Scientist: The target is an MmcQ/YjbR family DNA-binding protein from Chitinophagaceae: MELEVLRNACLVLKGAQEEIKWEHDLAYTIGGKMFCVTSIEGPHSFSCKVPDERFEELTQVPGIEPAPYLARAKWVLVTPECNWKTSQKLDLARESYRLVGAKLTKKQKTELGLL

The starting design is a 94-residue minibinder: SEELLKKFKKILKKIVKKRLKKVIKKFEKEGIYLSEKQLRIVNARVMEELEEAAEDAMSSGGEDDNEVDEDLLEWAATKVMSVAVFMIKKLAKQ

Computed backbone of the complex, before any changes:
């Protein structure tokens, strides 16, 4: 999956922003909280948060792994070996946006128009 | 919580300071020496990135964290150290 495809899918989400972090990463954020992270040089892999109840099944999918150091936080890494359709991979990023966005305060949600 | 984030940052600072000393010594063994001014620049940038990485780690972590998560510490330290190495190499070229 190309960087522009991931970028477009993330940035159309209301209130989402793109930030360069730690010199080499692209982070997609909602209310200042990351929901999807990839590399500047190409999104051959990306990481995102998944529902607690889906973590075990998702990490058994070929090409989907626990994100390094973030397994307890229920983040997965989607690698190029994952055979899923692009739309299925992007649905993981969209769900991460919802999960992370749900944790924002009511004030933040109002300011971002997320009602 | 504010108290948990504060404790997290304190521990992360200790980890990063130890690793930064080792990285600087490794570069010195390779013949790369930073001036006192350049070391201040690296330290300032590292501390700035540490603050942000700690907040990112805590916002990315689990919902019921009552204790500092060692995996999140390692995640944050890894991100901060990648910036440190980048900065040392960049300044050494000047």

How does it sit?

Colleague: Every structure and binding outcome here is computed rather than measured. On binder helix 2, R45 pairs with target E23, while E52 and D56 pair with target K21. The following loop reaches target R72 and K103. On helix 3, binder W75 rests against target W22, M34, Y69 and L70, and binder K79 meets target W22 and D25. The target has its own W75, beside binder S60.

Scientist: Quick check on D56N+D69G: gain, loss, or wash?

Colleague: A predicted wash, so the start remains our working design. N56 still touches target W22 and M34 but loses the salt bridge to K21, and loop residue G69 loses the one to target R72. Binder E49 and A53 settle against target W22, perhaps compensating.

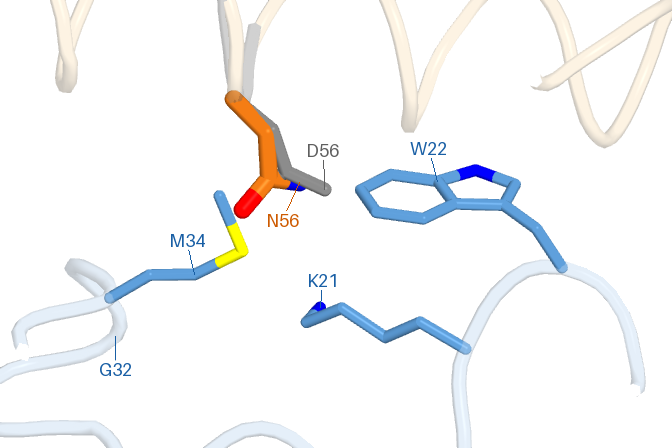
D56N, with the old side chain gray, the new one orange, and target K21, W22, G32 and M34 blue. Only one of the repeated predictions is pictured each time, with dashes for its possible hydrogen bonds; the text counts only contacts that most of the models share.

Scientist: Assess whether D69W damages binding.

Colleague: It doesn't; predicted binding is stable. The tryptophan gives up the bridge to target R72 and finds no lasting partner, while binder V68 reaches R72 and binder D64 pairs with target K103. The loop seems able to adjust. The mutation isn't kept.

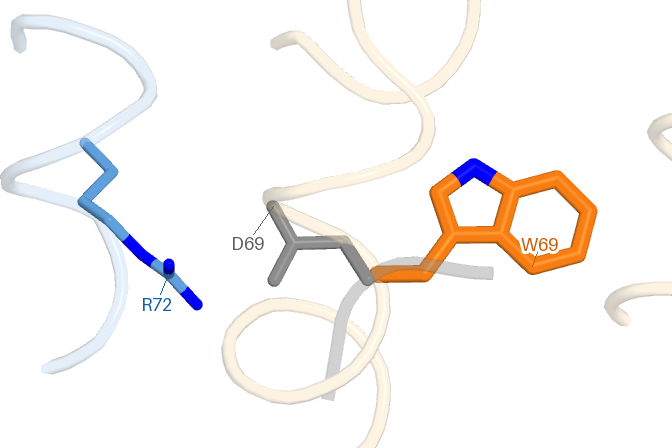
D69W beside target R72.

Scientist: Tell me if S82N+V85A compromises binding.

Colleague: No, binding is modelled as intact, and the working design stays. On helix 3, S82 only grazes target W22, and N82 has no steady contact. Position 85 has none with either side chain, so there is probably little to lose.

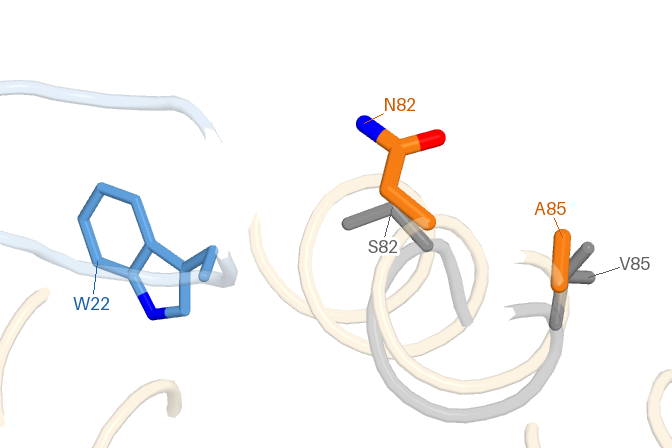
S82N+V85A with target W22.

Scientist: Does E74Q make this a better or a worse binder?

Colleague: Neither; it is predicted to stay comparable and isn't adopted. Both side chains lie against target Y69 from helix 3, suggesting that this contact needs no charge. Binder S59 lets go of target K33 without evident cost.

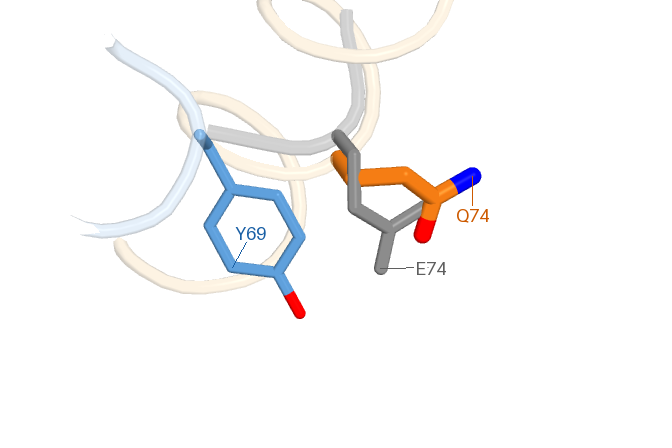
E74Q next to target Y69.

Scientist: Suppose W75N goes into the binder. What happens to binding?

Colleague: Predicted binding falls sharply, and the mutant is dropped. The tryptophan spans target W22, M34, Y69 and L70, whereas the mutant cannot be placed reliably. A small polar amide presumably cannot cover that broad hydrophobic patch.

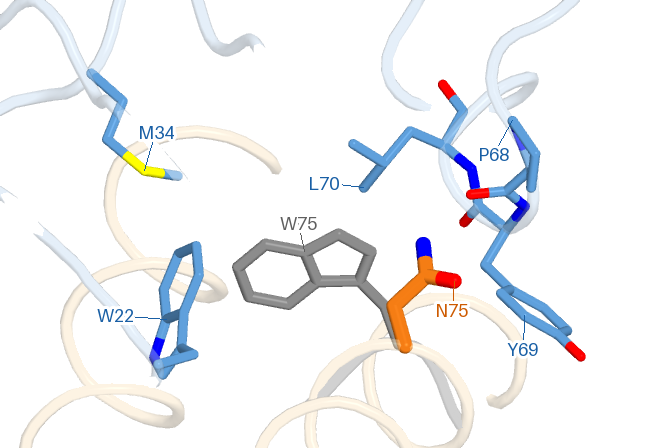
Binder W75N laid onto the earlier design's pose, with target W22, M34, P68, Y69 and L70.

Scientist: Would D56F hurt how this binder sticks?

Colleague: Yes, it's predicted to hurt, so D56 stays. The ring touches target M34 and W75 but abandons K21 and W22, and binder S60 loses its packing and backbone hydrogen bond with target W75. Since the asparagine mutant tolerates losing the salt bridge, bulk is the likelier problem.

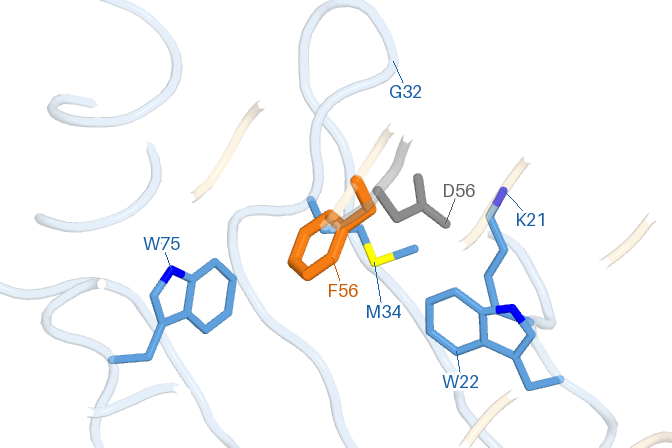
D56F among target K21, W22, G32, M34 and W75.

Scientist: And L72A: gain, loss, or wash?

Colleague: A large predicted loss, so it is discarded. L72 on helix 3 merely brushes target Y69 and L70, yet the alanine mutant has no convincing bound arrangement. Those light contacts don't explain it; the leucine may support the binder's own packing.

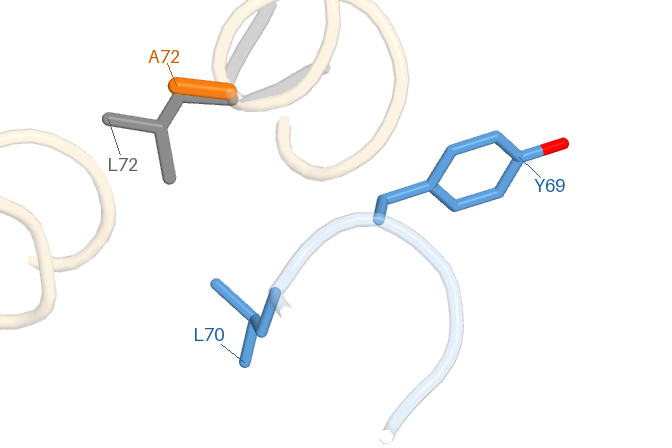
L72A near target Y69 and L70.

Scientist: Assess whether A53T+S60W damages binding.

Colleague: It doesn't; predicted binding improves, and this becomes the working design. Both sit on helix 2. Where A53 hardly reaches target W22, the threonine forms a hydrogen bond. W60 loses serine's backbone hydrogen bond to target W75 but spreads across target M34, L70 and W75. Binder E49 also gains a hydrogen bond to target W22, while binder E52 leaves both target K21 and the like-charged E19. Neither mutation can be credited alone.

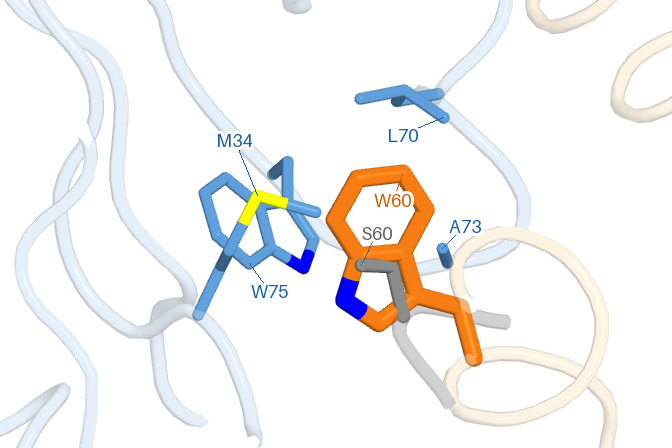
S60W with target M34, L70, A73 and W75.

Scientist: Tell me if L72K+V83E compromises binding.

Colleague: Yes, severely in the prediction, so neither carries forward. Binder V83 rests on target W22 and binder L72 skims Y69 and L70; the mutant has no dependable placement. Charges probably suit these hydrophobic helix 3 sites poorly. Losing the leucine might suffice, as L72A suggests, so the share of V83E is unknown.

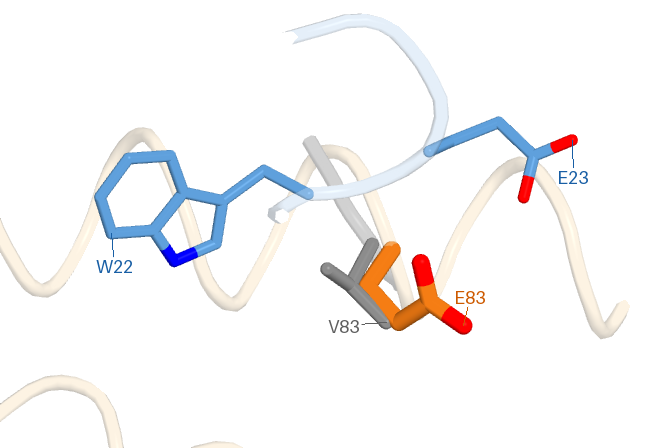
V83E beside target W22 and E23.

Scientist: Does D56W give a better or a worse binder?

Colleague: A worse one, as computed, and it isn't kept. Tryptophan lies against target K21, W22 and M34 but cannot form aspartate's salt bridge. Binder E49 and E52 pair with K21 instead, with E52 also nearing the negative target E19, and binder F86 leaves target H24. Again, a large ring seems to unsettle its neighbours.

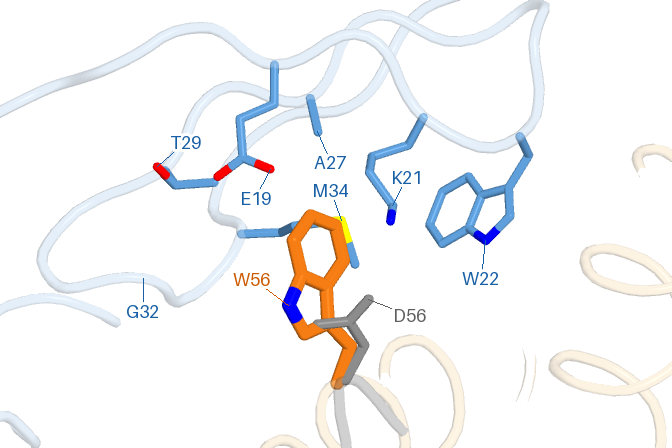
D56W with nearby target residues, including E19, K21, W22 and M34.

Scientist: If D71V is introduced, what happens to binding?

Colleague: It is expected to decrease, so D71 stays. Both residues touch target Y69 from helix 3. Binder W60 gains target A73, but binder W75 loses target L70 and binder F86 loses target H24. The cost may lie in a shifted helix, since the local contact doesn't explain it.

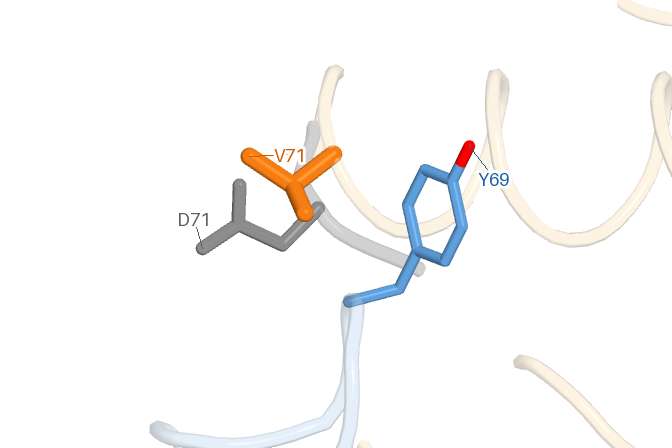
D71V against target Y69.

Scientist: Would G61F hurt how it sticks?

Colleague: No, it's predicted to help, and it joins the working design. Glycine makes no steady contact from helix 2, while phenylalanine covers target L70, A73 and W75. Binder W60 moves from target L70 and W75 to W22, and binder S59 hydrogen-bonds to target K33. The two rings plausibly cover this hydrophobic surface better than one.

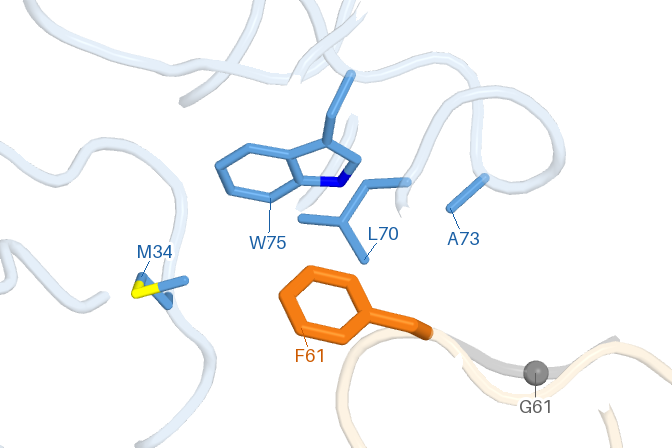
G61F with target M34, L70, A73 and W75.

Scientist: Quick check on F86Q: gain, loss, or wash?

Colleague: A predicted loss, so F86 remains. The helix 3 ring touches target E23; glutamine touches both E23 and H24, and binder K90 gains a salt bridge to E23. These added contacts don't account for the decline.

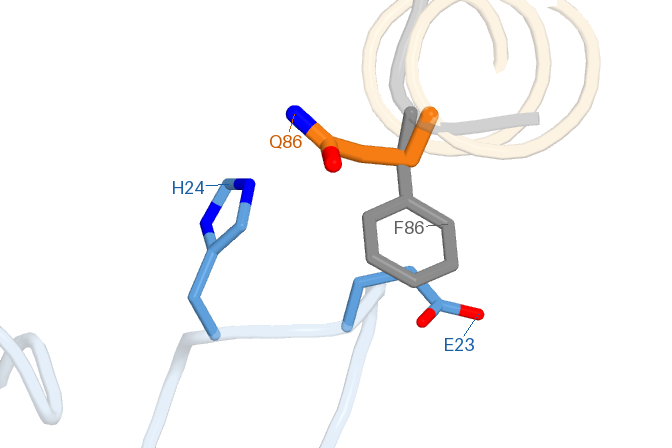
F86Q beside target E23 and H24.

Scientist: Assess whether K79Y damages binding.

Colleague: It does; modelled binding suffers badly, and the mutant is set aside. Lysine lays its chain along target W22 and pairs its charge with target D25. With tyrosine no trustworthy complex emerges, perhaps because a neutral, rigid ring cannot do both jobs.

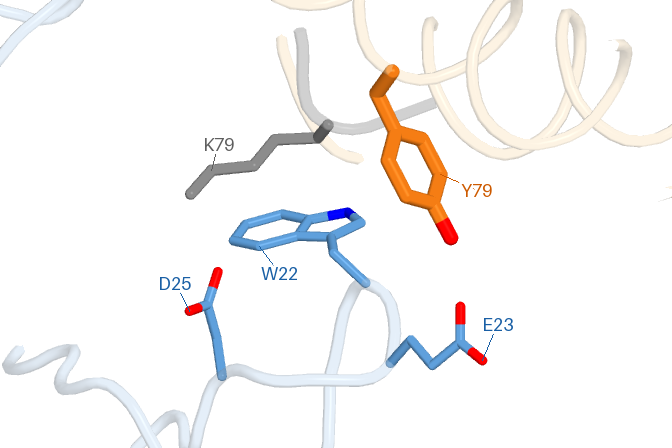
K79Y with target W22, E23 and D25.

Scientist: Tell me if D69Q+K79W compromises binding.

Colleague: Yes, predicted binding is far weaker, and the working design stands. The mutations remove the charges that pair with target R72 and D25, and the mutant's placement is uncertain. Earlier changes at binder position 69 are tolerated and K79Y is not, so K79W is the likelier cause, though it isn't isolated.

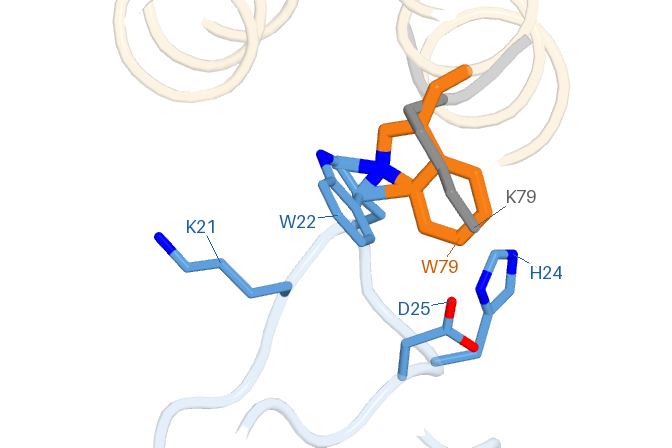
K79W among target K21, W22, H24 and D25.

Scientist: Does E63Q make a better or a worse binder?

Colleague: A better one by prediction, and it is kept. In the working design, loop residue E63 only brushes target R72, whereas glutamine settles against it. That packing may help, though the contacts don't explain why a neutral amide beats an acid beside arginine.

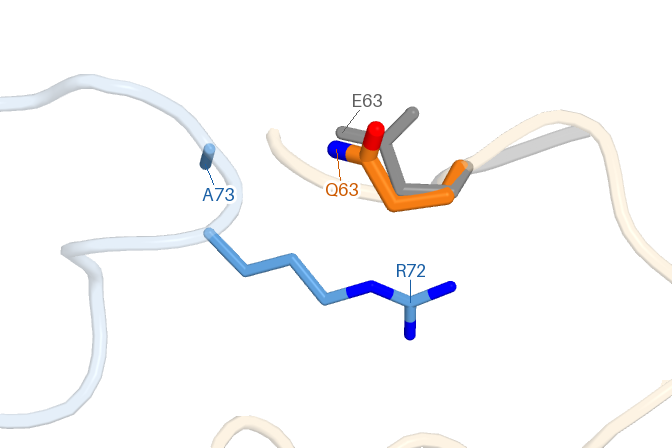
E63Q near target R72 and A73.

Scientist: Which design is best overall?

Colleague: The one carrying A53T+S60W+G61F+E63Q, predicted to bind far better than the start, with a confidently modelled interface: SEELLKKFKKILKKIVKKRLKKVIKKFEKEGIYLSEKQLRIVNARVMEELEETAEDAMSWFGQDDNEVDEDLLEWAATKVMSVAVFMIKKLAKQ

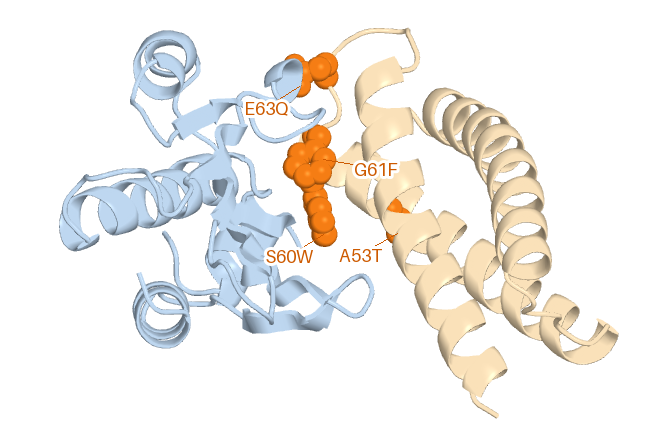
The final complex, with the target pale blue, the binder pale orange, and side chains that differ from the start as orange spheres.

Scientist: What does this target want from a binder?

Colleague: The predictions favor aromatic cover over target W22, M34, Y69, L70, A73 and W75, supplied by binder W75, F61 and W60, although W60's benefit is seen only together with T53. Around that core they favor polar partners: binder T53 and E49 hydrogen-bonding to target W22, binder K79 pairing with target D25, and binder Q63 against target R72.

They also favor keeping binder L72, D71 and F86, whose modest contacts understate their apparent roles, and a compact polar residue at 56. Binder positions 69, 74, 82 and 85 tolerate the changes tried. The predictions argue against large rings at 56 or 79, a small polar residue at 75, shrinking 72, and charging 72 and 83 together.